# Fitting an antibody to a methionine-rich site on a metal-binding protein

How do you grip a surface built largely from loops, where cysteines and methionines sit among glycines and prolines? It offers a mix of greasy side chains and exposed backbone, with only scattered charges. That is the problem posed by this site on a metal-binding protein from Pseudomonadota, possibly shown here as just one domain.

Target: MKVTILSALFIGLATSSVWAATDATVVDVYKSPTCGCCEKWIDHLKANGFTVRSHNTNNVVEYKSRLGVPPGYGSCHTAEVGGYLVEGHVPAKEIKRLLKEHPRARGLAVPGMPMDSPGMEMGGHKGAYEVFLVNRDGSTRTYAKY

Starting antibody Fv: VH: EVQLVESGGGLVQPGGSLRLSCAASEFTFSYYFMSWVRQAPGKGLEWVSVIYTPRQIYYADSVKGRFTISRDNSKNTLYLQMNSLRAEDTGVYYCARNDGGALVYWGQGTLVTVSS VL: DIQMTQSPSSLSASVGDRVTITCQASQDISKWLNWYQQKPGKAPKLLIFDATSLYTGVPSRFSASGSGTDFTFTISSLQPEDIATYYCHQHYSYPRTFGQGTRLEIK

Structure prediction before any mutation:
């Protein structure tokens, strides 16, 4: 009987369609094709368990506008994960914290390309930087300090 | 099309000062990192400085303490304040838009001559 | 500081020749090296980014390879309009540095 065998579907569908850990960690990154520091940050995300989809574009600014990056908080790339904005060289652990806590916010930003941020750890230089939470109204507050 | 136009070059005596400007248009200036690169007559390119945010500024060792890079995002303008000028600072100064390590768009350059 | 050494400093070649320029970094810079072309009296132009990637609109006769410390730039069949000085440029760390340049002339 065709229907009774497809009742086994409840086992197969439930288990096979739940690889959410890898899907829940997919990051869409919008960047210029020539952005070397963007590639360095992507490598950091992959090393920390994220799957990354890169989108090369000559108009990264369009995505910054659509995702609501506030003036002065921009970086060389813009990303989206789990419905959140992730702007710039945000450490993977802060992205994981964001996804776990699920705050009512646009997302996170690290303005510019601070030394010692992920993808910028070259030459033995040490630098301090902040990760900002971007509120829905575009205001920001410190989310983490490094 | 992206446009970058340098100005403010000229003849100056050693120890003098000069301020270069780079007017940017046809892109959202505040979202982009900006660099200065110079070239002495008959010589190669020398990276001078980059600015990302007001807190993220880097200089070549040859100009540290003498040159100050800045920007005014409301005027779409990049600046280079050059103090204590030396003969070896003579050259064409280019501004360039920094696309995460690549200098894709360049201005035409402005000539600085440091001579007695 | 990372020093970039190009070879040769200058060369002459005939139209149709294969031209090779090398760039050596004083330390491992992975793939974080770009190639620029500067024609006389003009600003530089990006040709190759991240060691091997051809920038949009650049003719396919231009190519490059390498990683780590040793990088190679090639013009497969030299054209008259390729008269220029060619620069490698590392973007691995600050301060950024250029090679000294390779001046290319037609015989």
């Amino acid at each position: 009987m065709k229907v009774t065998i497809l009742s086994a579907l409840f086992i197969g569908l439930a288990t096979s369609s739940v690889w959410a850990a890898t899907d829940a960690t997919v990051v869409d990154v919008y960047k210029s094709p020539t952005c070397g520091c963007c590639e360095k940050w992507i490598d950091h995300l992959k090393a920390n368990g994220f799957t990354v989809r890169s989108h090369n574009t000559n108009n990264v600014v369009e995505y910054k506008s659509r995702l609501g990056v506030p003036p002065g908080y921009g970086s060389c790339h813009t990303a989206e994960v789990g419905g959140y904005l992730v702007e710039g060289h945000v450490p993977a652990k802060e992205i994981k914290r964001l996804l776990k806590e699920h705050p009512r916010a646009r997302g996170l930003a690290v303005p510019g390309m601070p030394m010692d941020s992920p993808g910028m750890e070259m030459g033995g230089h040490k630098g301090a930087y902040e990760v900002f939470l971007v509120n829905r109204d575009g205001s920001t507050r410190t989310y983490a300090k490094y | 099309e992206v446009q970058l136009v340098e100005s403010g070059g000229g003849l100056v005596q050693p120890g003098g000062s000069l301020r270069l400007s780079c007017a940017a248009s046809e892109f959202t200036f505040s979202y982009y990192f900006m660099s200065w690169v110079r070239q002495a007559p008959g010589k190669g390119l020398e990276w001078v400085s980059v600015i990302y945010t007001p807190r993220q500024i880097y200089y070549a060792d040859s100009v540290k303490g003498r040159f100050t890079i800045s920007r005014d995002n409301s005027k779409n303008t990049l600046y280079l304040q050059m103090n204590s000028l030396r003969a070896e600072d003579t050259g064409v100064y280019y501004c360039a838009r920094n696309d995460g390590g690549a200098l894709v768009y360049w201005g035409q350059g402005t000539l600085v001559t440091v001579s007695s | 500081d990372i020093q970039m050494t190009q070879s040769p400093s200058s060369l002459s070649a005939s139209v149709g020749d294969r031209v090779t320029i090398t760039c050596q970094a004083s330390q491992d810079i992975s793939k974080w090296l770009n190639w620029y072309q500067q024609k006389p009296g003009k600003a530089p132009k990006l040709l190759i980014f991240d060691a091997t990637s051809l920038y949009t609109g650049v003719p396919s006769r231009f190519s490059a390879s390498g990683s780590g410390t040793d990088f190679t730039f090639t013009i497969s069949s030299l054209q008259p309009e390729d008269i220029a000085t060619y620069y490698c440029h590392q973007h691995y760390s600050y301060p950024r540095t250029f090679g000294q340049g390779t001046r290319l002339e037609i015989k």

All structures and outcomes below are model predictions; none comes from an experiment. H: and L: mark the antibody's heavy and light chains, each numbered sequentially, and residues without a prefix are the target's.

## Round 1

We start with methionine in place of H:Phe33, glycine in place of H:Tyr52 and alanine in place of H:Gly100. Both rings rest on Gly112 and Met113, while H:Gly100 makes backbone hydrogen bonds to Gly36 and Cys37.

Predicted binding is much looser than for the starting design, which remains the running best. No reliable pose emerges, possibly because one patch loses both its rings.

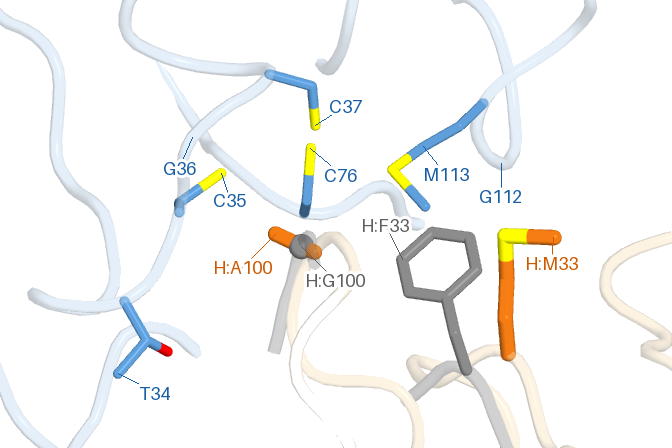
Alanine at H:100 and methionine at H:33 near Cys37, Gly112 and Met113, with old side chains gray, new ones orange and target residues blue. Here and below, any dashes link polar atoms that lie close in one sampled model; the text goes by what most predictions agree on, which may be fewer bonds.

## Round 2

Phenylalanine replaces H:Tyr31, which touches Val61 and Lys64. Tyrosine replaces H:Val104, which grazes Thr34, and leucine replaces L:Phe49, a framework residue against Pro33 and Thr34.

With these edits, the binder is expected to bind far worse. The complex is too uncertain to read, though reshaping two neighbours of Thr34 could be responsible.

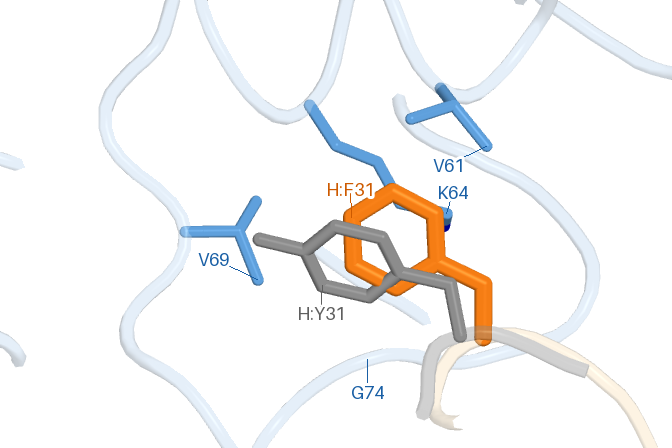
Phenylalanine at H:31, overlaid on the earlier pose, near Val61, Lys64 and Val69.

## Round 3

Threonine replaces H:Tyr58, which packs against Met115 and hydrogen-bonds to its backbone. Leucine replaces the backbone-bonding H:Gly100, and arginine replaces L:Tyr94, which has no steady contact.

Predicted affinity falls sharply, and the binder finds no convincing placement. Threonine is probably too short for Met115, and leucine may crowd a close backbone approach.

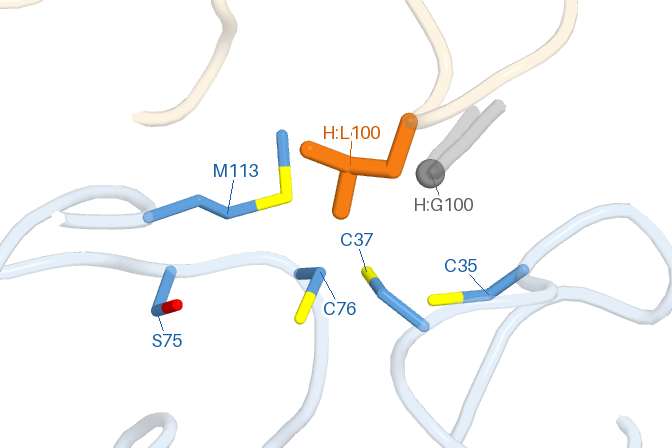
Leucine at H:100 near Cys35, Cys37 and Cys76.

## Round 4

Tryptophan replaces H:Tyr32, which makes no lasting contact, and histidine replaces H:Arg55, the salt-bridge partner of Glu130. Phenylalanine replaces H:Gln56, which hydrogen-bonds to the Pro111 backbone and lies against Gly112 and Pro114.

The modelled hold is much weaker than the running best's, with no dependable pose. One suspect is phenylalanine's inability to replace the glutamine's hydrogen bond.

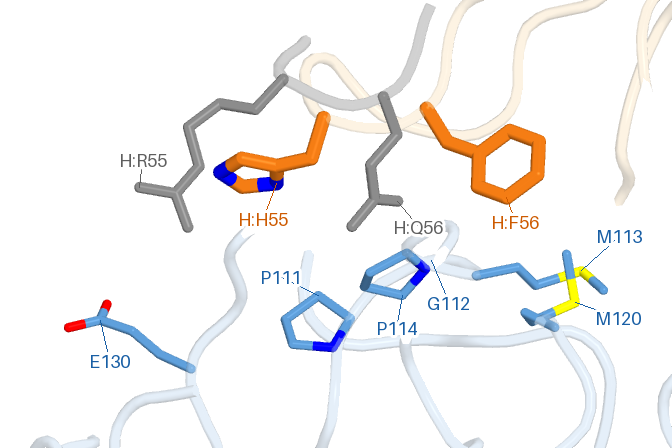
Phenylalanine at H:56 and histidine at H:55 near Pro111, Pro114 and Glu130.

## Round 5

Tryptophan again replaces the non-contacting H:Tyr32. Histidine goes in place of both H:Tyr58, on Met115, and L:Tyr55, on Thr34.

The prediction is a far looser binder whose position is unresolved. Histidine, smaller and more polar than tyrosine, may cover Met115 poorly.

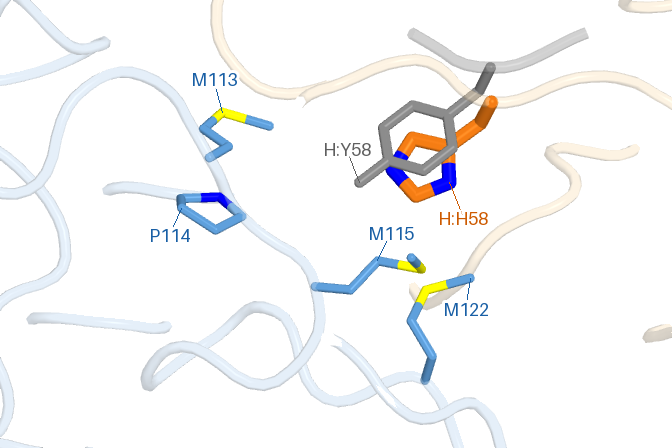
Histidine at H:58 near Pro114 and Met115.

## Round 6

Arginine replaces H:Tyr58 at Met115. In CDR-L3, asparagine replaces L:Tyr92, which brushes Lys40, and valine replaces L:Ser93, which touches Met122.

This variant is expected to bind much worse, and no clear complex forms. A charged group among methionines is a plausible liability.

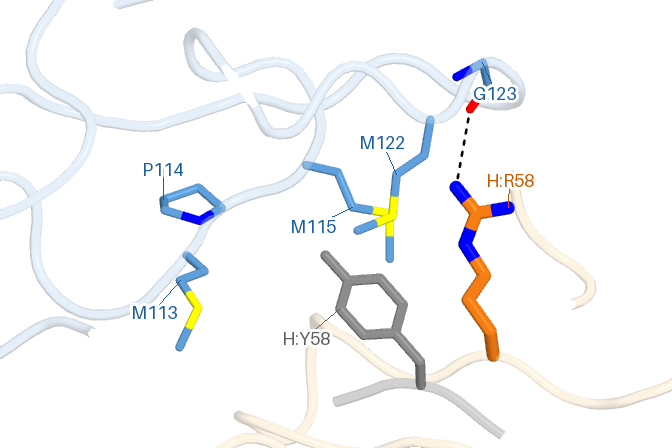
Arginine at H:58 near Met113, Met115 and Met122.

## Round 7

Histidine replaces H:Phe33, on Gly112 and Met113. Glutamine replaces H:Asp99, which skims Ser32, Thr34 and Cys35, and methionine replaces L:Asp50, which just reaches Gly36.

Computed affinity drops steeply, leaving no trustworthy pose. Met113 may prefer phenylalanine's nonpolar ring, but two acids disappear too.

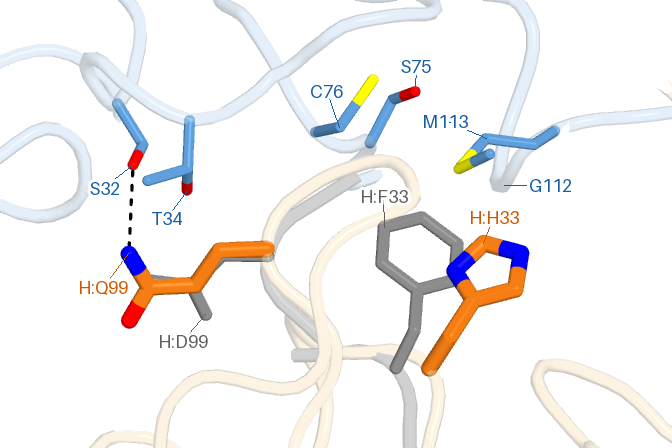
Glutamine at H:99 and histidine at H:33 near Ser32, Gly112 and Met113.

## Round 8

Glutamine replaces H:Tyr52, the other ring on Gly112 and Met113. Glycine replaces L:Tyr92, lightly touching Lys40, and isoleucine replaces the non-contacting L:Tyr94.

The predicted grip is far looser, and the docking is uncertain. As in round 1, losing aromatic cover over Met113 could contribute.

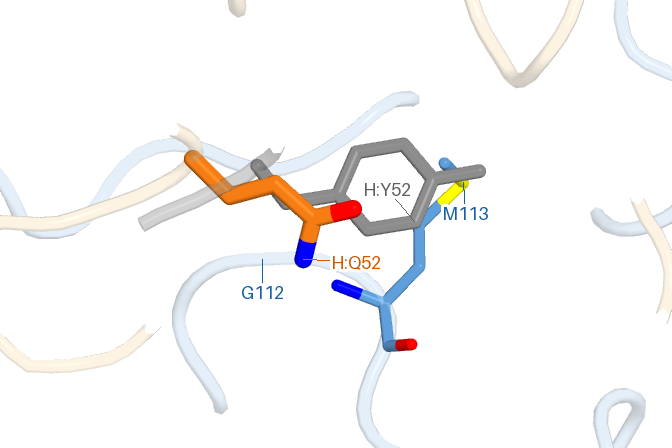
Glutamine at H:52 near Gly112 and Met113.

## Round 9

Isoleucine replaces H:Arg55, the partner of Glu130. Leucine replaces H:Gly101 in CDR-H3 and lysine replaces L:Thr52; neither old residue has a steady contact.

The binder is predicted to be far tighter, and this becomes the running best. H:Leu101 packs against Cys37, Met113 and Met122, while H:Ile55 and L:Lys52 make no lasting contact.

The pose also shifts. H:Tyr31 gains Val69, H:Asp99 hydrogen-bonds to Ser32 and L:Trp32 reaches Met122. The salt bridge, H:Gly100's backbone bonds and H:Tyr58's packing on Met115 are lost. Burying leucine among sulfur-bearing side chains plausibly outweighs those losses, although it is not tested alone.

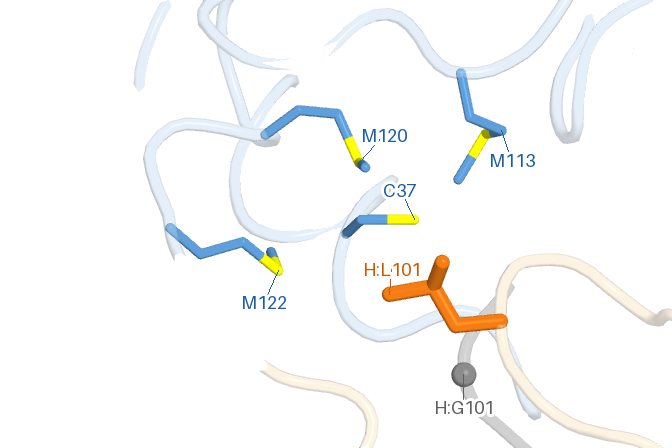
Leucine at H:101 near Cys37, Met113, Met120 and Met122.

## Round 10

Asparagine replaces H:Gln56, now hydrogen-bonded to the Met113 backbone and touching Pro114. Phenylalanine replaces both L:Trp32, on Gly36, Lys40 and Met122, and L:Tyr55, on Thr34.

Expected binding is much worse than the running best's. H:Asn56 and L:Phe55 keep their contacts, and H:Tyr52 and H:Tyr58 gain some. But L:Phe32 and H:Leu101 both lose Met122, and L:Ser93 leaves Gly123. The smaller ring at L:32 may loosen the packing around Met122.

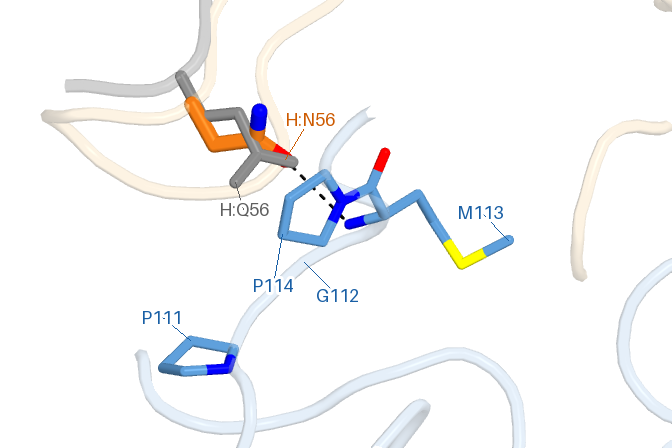
Asparagine at H:56 near Met113 and Pro114.

## Round 11

Leucine replaces H:Gly100, now grazing Cys76 and Met113, and threonine replaces H:Leu101, on Cys37, Met113 and Met122. Alanine replaces L:Tyr92, which now packs on Met122 and Gly123 and hydrogen-bonds to the latter's backbone.

Predicted affinity is greatly reduced, with no credible pose. Moving the leucine one position along apparently cannot compensate for shrinking two partners of Met122.

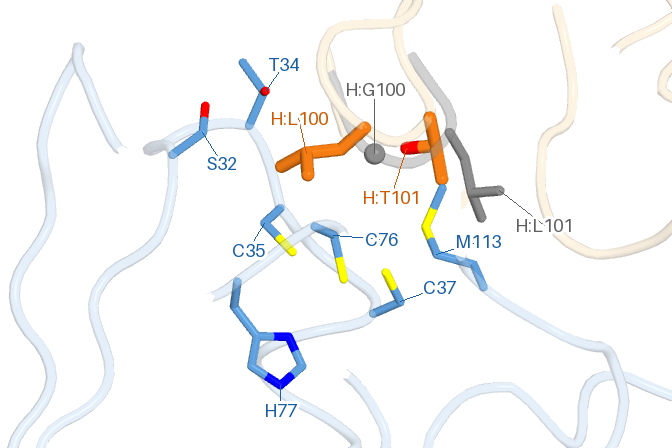
Threonine at H:101 and leucine at H:100 near Cys37, Cys76 and Met113.

## Round 12

Isoleucine replaces H:Tyr31, which covers Val61, Lys64 and Val69 and hydrogen-bonds to the Val69 backbone. Threonine replaces both H:Asp99, bonded to Ser32, and L:Tyr55, on Thr34.

The computed hold is much looser and the placement doubtful. These branched side chains may lack the ring's flat face and the acid's hydrogen-bonding strength.

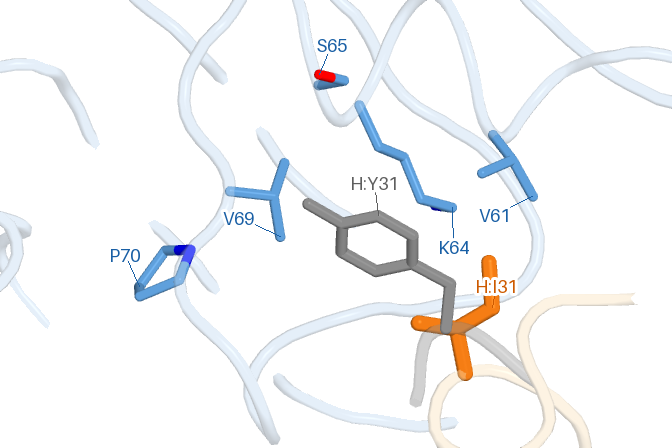
Isoleucine at H:31 near Val61, Lys64 and Val69.

## Round 13

Tyrosine replaces H:Gly100, beside Cys76 and Met113. Aspartate replaces L:Lys31, which brushes Glu39 and Lys40, and asparagine replaces L:Tyr92, on Met122 and Gly123.

The result is predicted to be far looser. Yet H:Tyr100 packs on Cys35 and Cys76, L:Asp31 forms a salt bridge with Lys40, and L:Trp32 trades Gly36 for Cys37. Meanwhile L:Asn92 keeps only a hydrogen bond to Gly123, H:Leu101 loses Met122 and L:Phe49 loses Pro33. As in round 10, uncovering Met122 may cost more than new contacts repay.

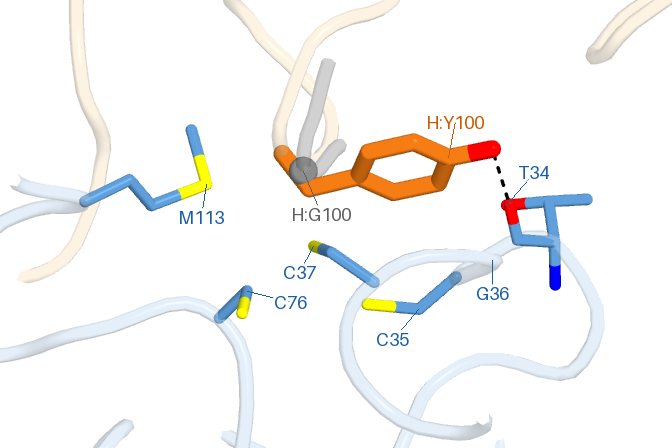
Tyrosine at H:100 near Cys35 and Cys76.

## Round 14

Aspartate replaces H:Tyr31, over Val61, Lys64 and Val69. Asparagine replaces H:Gln56, at Met113 and Pro114, and histidine replaces L:Tyr55, at Thr34.

The binder is expected to bind far worse, without a well-defined pose. Even with Lys64 nearby, an acid is probably a poor cover for two valines.

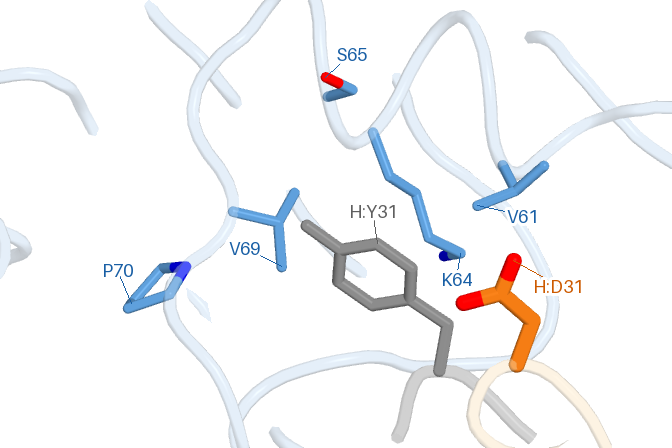
Aspartate at H:31 near Val61, Lys64 and Val69.

## Round 15

Phenylalanine replaces H:Tyr31, on the same valine patch, and glutamate replaces H:Asp99, bonded to Ser32. Phenylalanine also replaces L:Tyr94, which now packs on Met115 and His125 and bonds to His125 through its own backbone.

Predicted affinity improves, making this the running best. H:Phe31 keeps the packing without the hydrogen bond, and H:Glu99 still bonds to Ser32. L:Phe94 retains Met115 and the backbone bond but stops packing on His125, while H:Tyr58 regains Met115.

Better cover of Met115 may help, but the contacts don't single out a cause. H:Phe31 also appears in round 2, so that loss presumably reflects its companion edits or the earlier pose.

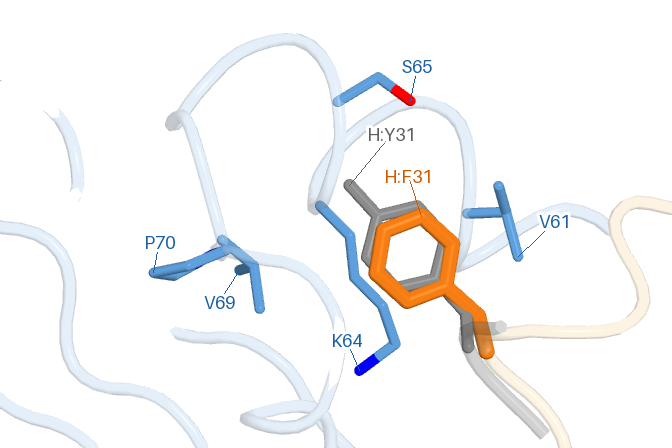
Phenylalanine at H:31 near Val61, Lys64 and Val69.

## Round 16

Asparagine replaces H:Phe33, on Ser75, Gly112 and Met113. Phenylalanine replaces H:Tyr58, on Met115, and valine replaces H:Gly100, which skims Cys35, Cys76 and Met113.

The modelled grip is much weaker, and no pose is reliable. Losing the ring over Met113 and crowding the cysteines are both plausible causes.

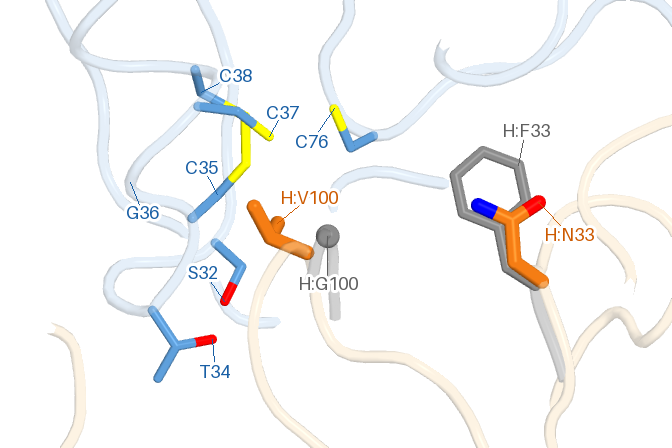
Asparagine at H:33 and valine at H:100, overlaid on the earlier pose, near Cys35, Cys37 and Cys76.

## Round 17

Leucine replaces H:Asn98, which has no steady contact. Serine replaces H:Ala102, which grazes Thr34, and leucine replaces L:Tyr55, which packs against it.

The binder is predicted to be tighter, and the edits are kept. H:Leu98 lightly touches Met113, H:Ser102 and L:Leu55 only brush Thr34, and H:Leu101 gains Met120. The methionine cluster may be better enclosed, though credit cannot go to any one edit.

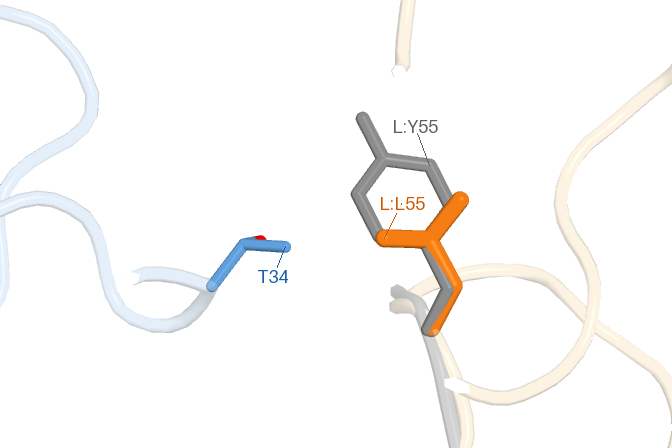
Leucine at L:55 near Thr34.

## What the target wants

The best design overall combines the edits of rounds 9, 15 and 17. It has a confidently modelled interface and is predicted to bind far better than the start.

Final design: VH: EVQLVESGGGLVQPGGSLRLSCAASEFTFSFYFMSWVRQAPGKGLEWVSVIYTPIQIYYADSVKGRFTISRDNSKNTLYLQMNSLRAEDTGVYYCARLEGLSLVYWGQGTLVTVSS VL: DIQMTQSPSSLSASVGDRVTITCQASQDISKWLNWYQQKPGKAPKLLIFDAKSLLTGVPSRFSASGSGTDFTFTISSLQPEDIATYYCHQHYSFPRTFGQGTRLEIK

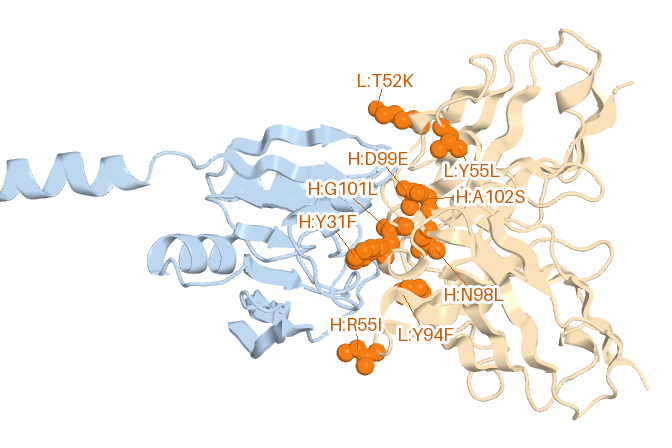
The final complex, target pale blue and binder pale orange, with side chains that differ from the start as orange spheres.

The predictions favor nonpolar cover for the methionines. Leucine at H:101 reaches Cys37, Met113, Met120 and Met122. Aromatic rings surround it: H:Phe33 and H:Tyr52 on Met113, H:Tyr58 and L:Phe94 on Met115, and L:Trp32 and L:Tyr92 on Met122. A further ring at H:31 suits the Val61, Lys64 and Val69 patch, and needs no hydroxyl.

The favored polar contacts are hydrogen bonds: glutamine at H:56 to the Pro111 and Met113 backbone, an acid at H:99 to Ser32, and CDR-L3 to Gly123 and His125. The Glu130 salt bridge appears dispensable, as does a ring at L:55.

The predictions argue against shrinking the rings around the methionines or making them polar, uncovering Met122, and replacing H:Gly100, where every variant tried fares much worse. Since edits always come in threes, each of these preferences is an inference.